# Tuning a minibinder for a NUDIX hydrolase, swap by swap

The target, a NUDIX hydrolase: MERFKITPAVYLVLIRNNSILLLRRFNTGFHDGEYDFPAGHVDSGETFSEAVFREVKEEVGIDIEPKDLELIHVIHKKQSDQERIEIYFRINNWKSEPKIMEPNKCDDLKWFSLDELPKNFMPHSRQALKCILGGIIYSEFGW

The starting binder, 74 residues long: GPEEAMARLEESLKTRILALEVVEIHRRLAEARAYDLEREVFERVREGGRRGRVSDFAVEVVRDWTARFDRERQ

Here is the predicted structure of the unmutated complex.
């Protein structure tokens, strides 16, 4: 019997001046036109923090140091016919201004005030943000 | 302390309080185990939301936090 498998992804939470950095998905075939935190799958053979270092560079073009990472939330998510583990890291400091590095998959990268979040902010990440601000380390979504 | 946090909330609600400020006030009261004041914060934040002084997101955060504490006290 084949063992059940879960796909891990790291999510990148940058907070500045009562605002969070979100990107709008474009031409991916999945929730296009919706905003989410920058995120990416963990590759075989890398740790979650290594995935974060790679993804911040690949998605938004910034540089960070190990001391800038803080694990802040985990979601066990059910999505259609798949399950995901979504691991949220706060990026506390970074060099360079974030910019779109994958314009074929993302058509907007913007700071949103926590008091004016977009209506099309993906619900699982909105839940994660509420938990993060409430000091809750773990939640479940889509069950 | 708790009294200072409540005074900050009252002053800020005269205009518009930012989500992170509401969250910080709530967190400080929870750390001080000032649970009666936490419920008062939620009531004031909810009214502030109706008056446009608090964002919908901030109201949701405080509501969810307060409901969790109520369950934990039962």
């Amino acid at each position: 019997m084949e063992r059940f498998k879960i796909t891990p992804a790291v999510y990148l939470v940058l907070i500045r001046n009562n605002s969070i950095l979100l990107l709008r998905r474009f031409n991916t075939g999945f929730h296009d036109g919706e905003y989410d935190f920058p995120a990416g799958h963990v590759d075989s053979g890398e740790t979650f923090s290594e995935a974060v270092f790679r993804e911040v560079k690949e998605e938004v073009g910034i540089d960070i140091e190990p001391k800038d990472l803080e694990l802040i939330h985990v979601i066990h998510k059910k999505q259609s016919d798949q399950e995901r583990i979504e691991i949220y890291f706060r990026i506390n400091n970074w060099k360079s201004e974030p910019k779109i590095m994958e314009p074929n998959k993302c058509d907007d990268l913007k700071w949103f005030s926590l008091d004016e979040l977009p209506k099309n902010f993906m619900p699982h990440s909105r839940q994660a943000l509420k938990c993060i601000l409430g000091g809750i380390i773990y939640s479940e979504f889509g069950w | 302390g708790p009294e200072e946090a409540m005074a900050r909330l009252e002053e800020s609600l005269k205009t518009r309080i930012l989500a992170l400020e509401v969250v910080e006030i709530h967190r400080r009261l929870a750390e001080a185990r000032a649970y009666d004041l936490e419920r008062e914060v939620f009531e004031r934040v909810r009214e502030g939301g109706r008056r446009g002084r608090v964002s919908d997101f901030a109201v949701e955060v405080v509501r969810d936090w307060t409901a969790r504490f109520d369950r934990e006290r039962q």

The site spans a target helix (R126, L129, K130, L133, G134), strand residue I15 and loop residues N18, L114, D115, L117 and I136. The start of the binder's helix 2 meets target N18, L114 and D115, while its helix 4 lies against the target helix.

All structures and outcomes here are computed predictions, with nothing measured in an assay. Each trial modifies the current lead, the best design so far, and is compared with it. Residues belong to the binder unless marked as the target's.

## R16Y+D64E

Q: Is R16Y+D64E likely to gain or lose affinity?

A: Likely to lose a great deal. Loop residue R16 grazes target D115, and D64 on helix 4 forms a salt bridge with target K130. The variant has no reliable placement despite keeping the acidic charge, and either swap could be responsible.

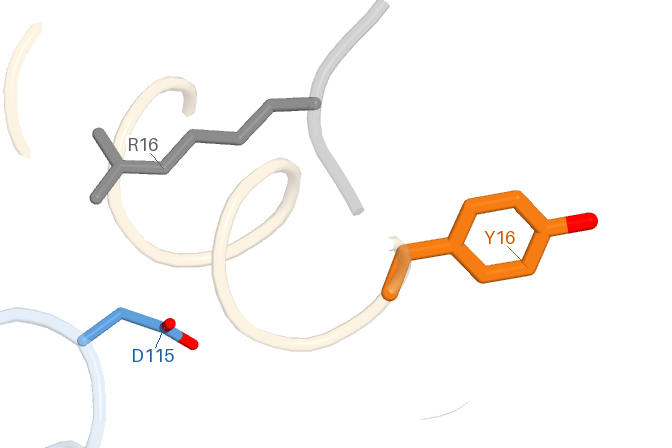
R16Y overlaid on the earlier pose near target D115, with the old side chain gray, the new one orange and target residues blue. These views use one predicted model apiece and draw its polar contacts as dashes; the text follows the consensus of the predictions, so the two can differ.

## S55Y

Q: What does S55Y do to binding?

A: It severely impairs predicted binding. Loop residue S55 nestles against target D115 and hydrogen-bonds to it. With tyrosine, no convincing complex forms, probably because the ring cannot fit where the small hydroxyl sits.

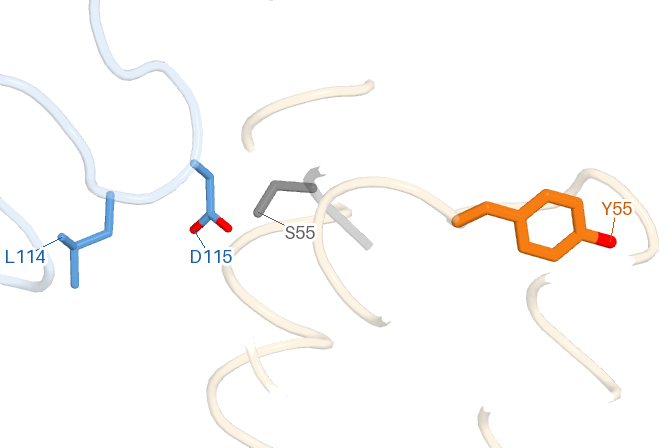
S55Y overlaid on the earlier pose, beside target L114 and D115.

## L20M+S55Y

Q: After L20M+S55Y, how well does the binder bind?

A: Probably far less well. L20 on helix 2 touches target N18 and L114, with a backbone hydrogen bond to the former. The variant's position is uncertain, but S55Y does that alone, so methionine's effect stays hidden.

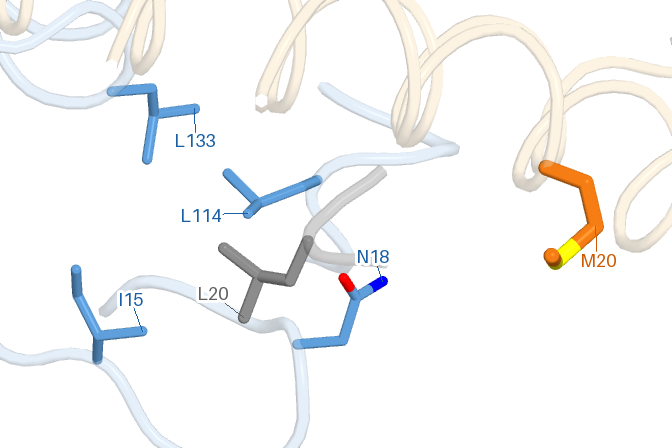
L20M overlaid on the earlier pose, among target I15, N18, L114 and L133.

## I17F

Q: Does I17F do anything to binding?

A: Yes, it is predicted to weaken it. Both side chains only brush target D115 from this loop, so the contacts don't explain the loss.

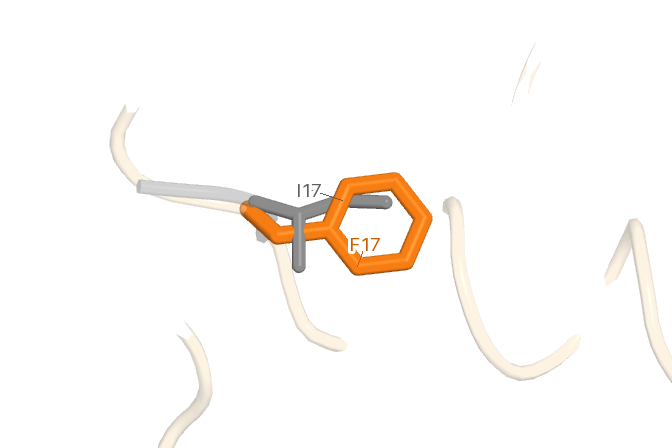
I17F, with no target residue close enough to draw.

## A19S+S55Q

Q: If the current lead acquires A19S+S55Q, which way does binding move?

A: Sharply downward, most likely. A19 on helix 2 rests against target L114 and makes a backbone hydrogen bond to target D115. The variant finds no dependable fit. Glutamine may be too long to replace S55, though neither swap is tested alone.

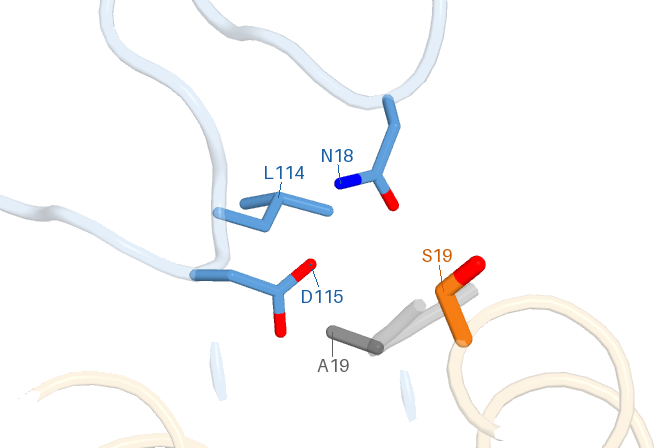
A19S overlaid on the earlier pose, near target N18, L114 and D115.

## L20V+E60P

Q: How does L20V+E60P affect recognition of the target?

A: Predicted recognition suffers badly, leaving no clear binding mode. Proline cannot make E60's salt bridges to target R126 and K130 and may distort helix 4, while valine shortens the side chain meeting target N18 and L114. Either could matter.

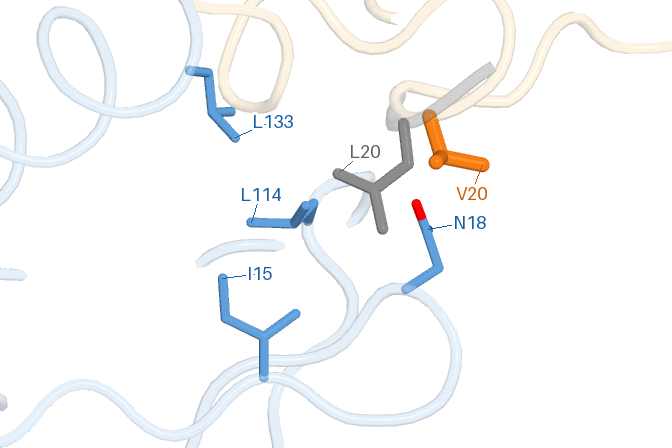
L20V overlaid on the earlier pose, among target I15, N18, L114 and L133.

## F42L+D64R

Q: Should F42L+D64R gain or lose affinity?

A: A large loss is expected, and the complex becomes uncertain. Arginine replaces an acidic partner of target K130 with a like charge, suggesting repulsion. F42 on helix 3 has no lasting target contact, but changing it could disturb the fold.

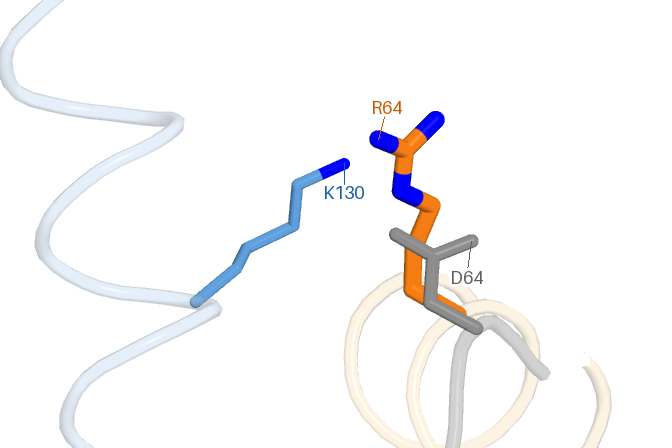
D64R overlaid on the earlier pose, beside target K130.

## L18P

Q: What does L18P do to binding?

A: It enhances predicted binding and becomes the current lead. Proline touches target N18 as leucine does. Neighboring A19 gains a backbone hydrogen bond to target N18 and loses contact with target L114. Proline restricts the backbone, which may steady the loop entering helix 2.

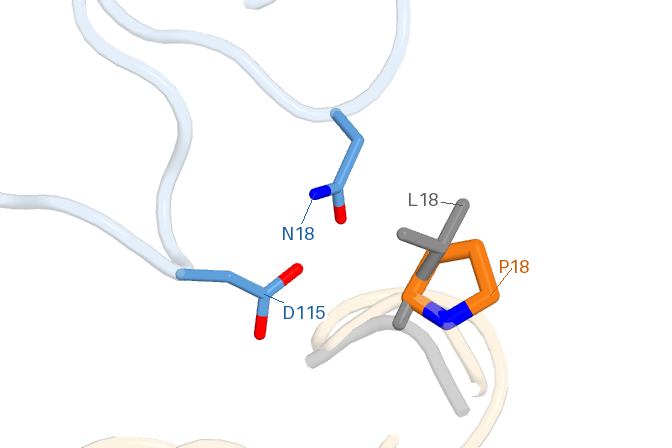
L18P beside target N18 and D115.

## E60K+V61H

Q: How well does the binder bind after E60K+V61H?

A: Probably much less well, with no trustworthy placement. On helix 4, lysine reverses the charge that pairs with target R126, and histidine puts a polar ring where valine meets target K130 and L133. Repulsion and crowding are both plausible.

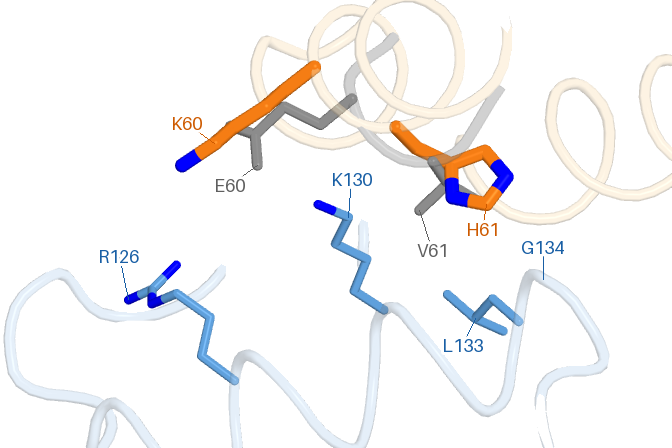
E60K+V61H with target R126, K130, L133 and G134.

## A19I+R68H

Q: Does A19I+R68H change binding at all?

A: Yes, it strengthens modelled binding, and both swaps join the current lead. I19 reaches target L114, D115 and L133, keeping the backbone bond to target D115 but losing the one to target N18. On helix 4, H68 leans on target I136 as arginine does. The added hydrophobic contact may help, but this trial cannot separate the swaps.

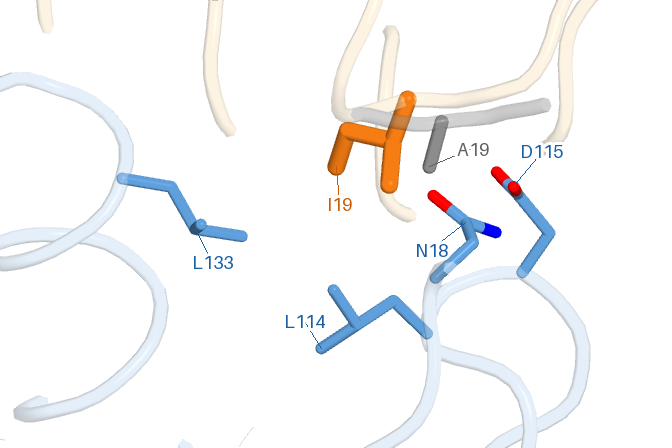
A19I among target N18, L114, D115 and L133.

## E40R+S55Y

Q: Which way would binding move with E40R+S55Y?

A: Steeply downward, most likely, with no settled pose. E40 on helix 3 makes no consistent target contact. Replacing S55, the partner of target D115, is probably enough to explain the drop.

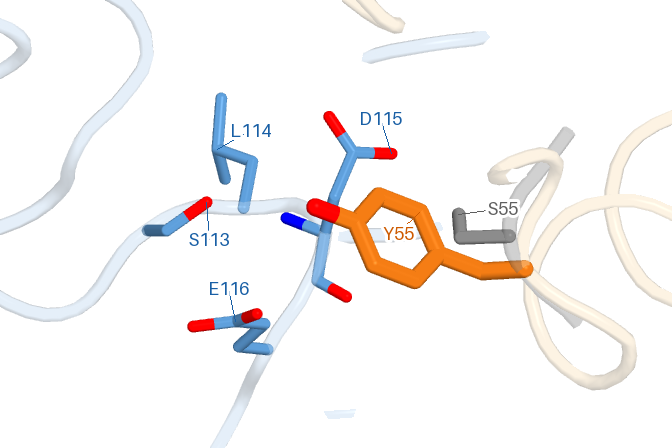
S55Y overlaid on the earlier pose, near target S113, L114, D115 and E116.

## S55Y

Q: How does S55Y alone affect the current lead's recognition of the target?

A: Computed recognition suffers greatly, and the binder again cannot be placed reliably. The swaps adopted so far apparently cannot make up for disturbing the contact with target D115.

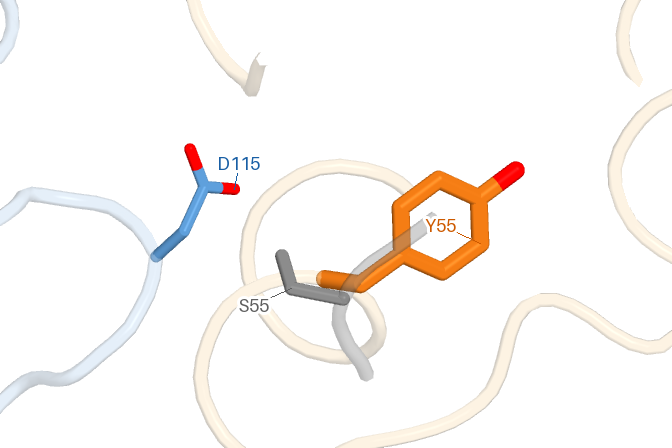
S55Y overlaid on the earlier pose, beside target D115.

## I19M+H68R

Q: Is I19M+H68R likely to gain or lose affinity?

A: Likely neither, so the current lead stays. Methionine still covers target L114 and L133 and regains the backbone bond to target N18, while arginine still meets target I136. E60 gains packing against target K130, and V61 loses target L133. These small exchanges may cancel out.

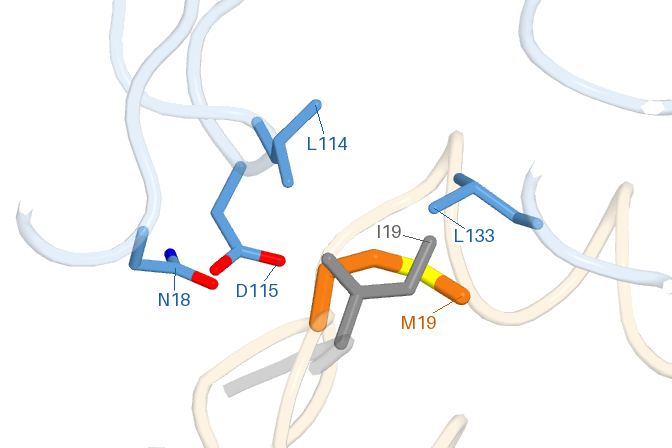
I19M among target N18, L114, D115 and L133.

## R63E

Q: What does R63E do to binding?

A: It leaves predicted binding about the same and is not kept. R63 on helix 4 lies near target K130 in the starting design, so an acid might seem useful. In the current lead, however, neither side chain engages the target consistently.

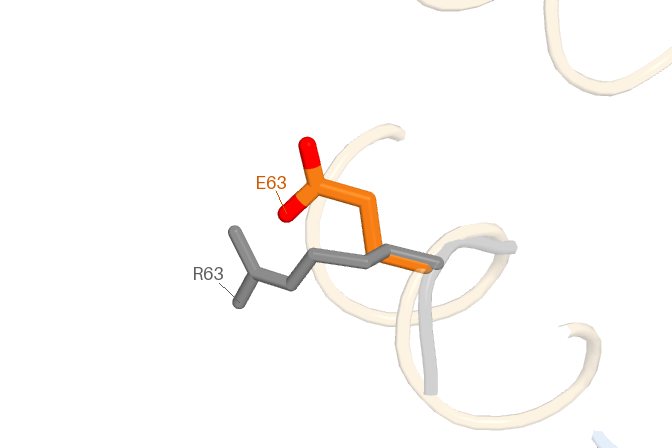
R63E, with no target residue close enough to draw.

## R16K+F57I

Q: After R16K+F57I, how well does the binder bind?

A: Probably far less well. F57 on helix 4 spans target L117, R126, L129, K130 and L133, whereas isoleucine reaches only target L129 and K130. K16 merely skims target D115 and E116, and E60 gains packing against target K130. Losing the broad ring is the likelier cause, though it is not isolated.

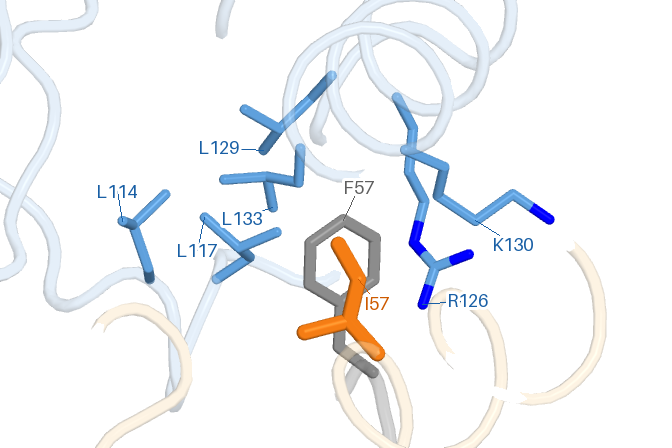
F57I among target L114, L117, R126, L129, K130 and L133.

## I17L

Q: Does I17L affect binding at all?

A: Yes, it weakens computed binding. Neither residue holds a target contact, so the interface offers no explanation. Since phenylalanine also does worse here, isoleucine may help shape the loop.

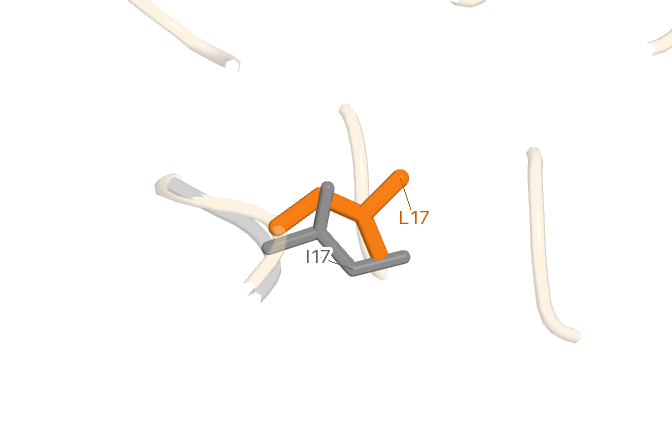
I17L, with no target residue close enough to draw.

## I19H+V61S

Q: If the current lead takes on I19H+V61S, where does binding go?

A: Upward, most likely, and both swaps carry forward. H19 retains target L114 and L133 and makes backbone bonds to target N18 and D115. S61 only grazes target K130, and both it and F57 lose target L133, but W65 gains a hydrogen bond to the backbone of target K130. A smaller residue at 61 may let helix 4 settle differently, though either swap could be responsible.

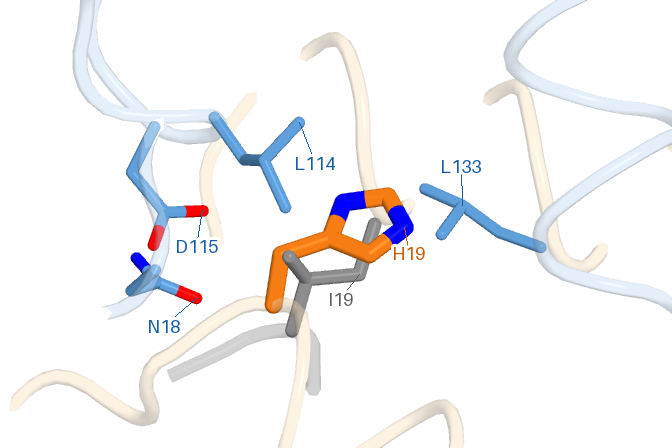
I19H among target N18, L114, D115 and L133.

## S55Y

Q: With H19 and S61 in place, how does S55Y affect recognition?

A: Predicted recognition suffers heavily. Serine still hydrogen-bonds to target D115 in the current lead, and tyrosine again yields no credible complex, consistent with a tight space.

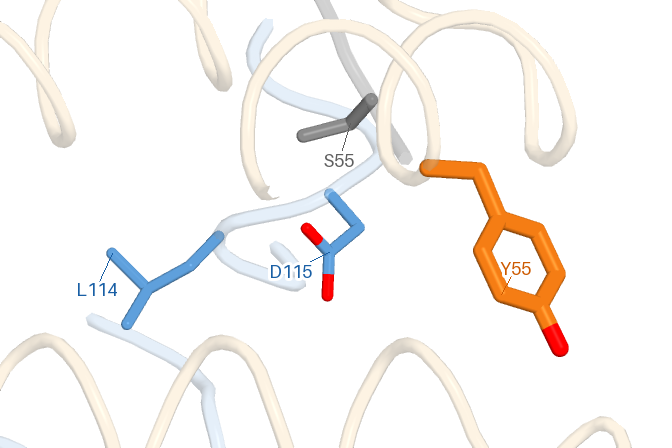
S55Y overlaid on the earlier pose, beside target L114 and D115.

## H19I+V41F

Q: Is H19I+V41F likely to gain or lose affinity?

A: Likely to gain, making it the current lead. I19 trades the backbone bond to target N18 for packing against target D115, and S61 settles against target K130. R16 loses a hydrogen bond to the backbone of target D115, and F69 loses target I136. F41 on helix 3, like valine, has no regular target contact. These contacts don't clearly explain the gain or single out either swap.

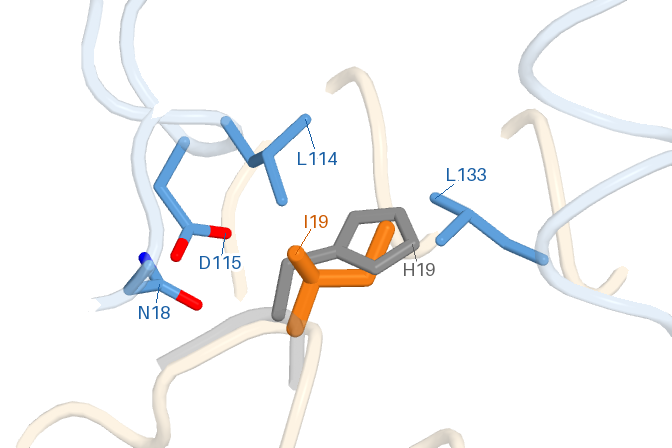
H19I among target N18, L114, D115 and L133.

## The final design: L18P+A19I+V41F+V61S+R68H

The best design overall is predicted to bind far better than the start, with a confidently modelled interface.

Its sequence: GPEEAMARLEESLKTRIPILEVVEIHRRLAEARAYDLEREFFERVREGGRRGRVSDFAVESVRDWTAHFDRERQ

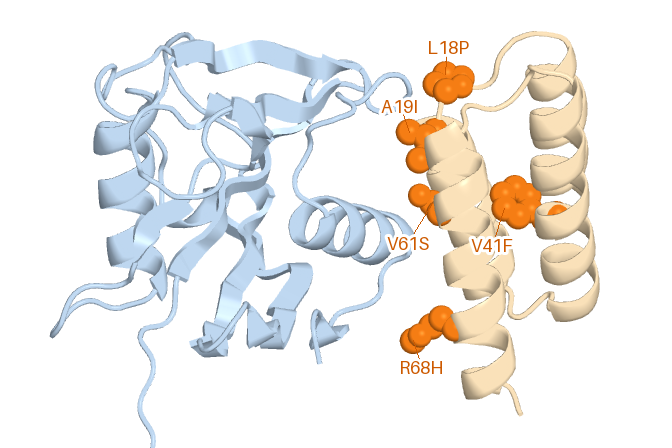
The final complex, with the target pale blue, the binder pale orange and side chains that differ from the start as orange spheres.

## What this target wants

On helix 2, the predictions favor hydrophobic cover for target L114 and L133, supplied by I19, L20 and V23, along with backbone hydrogen bonds to target N18 and D115. Methionine and histidine also reach that patch from position 19. In the preceding loop, they favor isoleucine at 17 and proline at 18.

Position 55 appears to need a small hydrogen-bonding partner for target D115, a role serine fills. On helix 4, the favored design has an aromatic ring at 57, acids at 60 and 64 facing the basic patch of target R126 and K130, and a small residue at 61. W65 lies against target L133 and G134, and either histidine or arginine at 68 meets target I136.

The predictions argue most directly against tyrosine at 55, and against phenylalanine or leucine at 17. Paired swaps also suggest avoiding a smaller residue at 57, proline at 60 and positive charge at 60 or 64.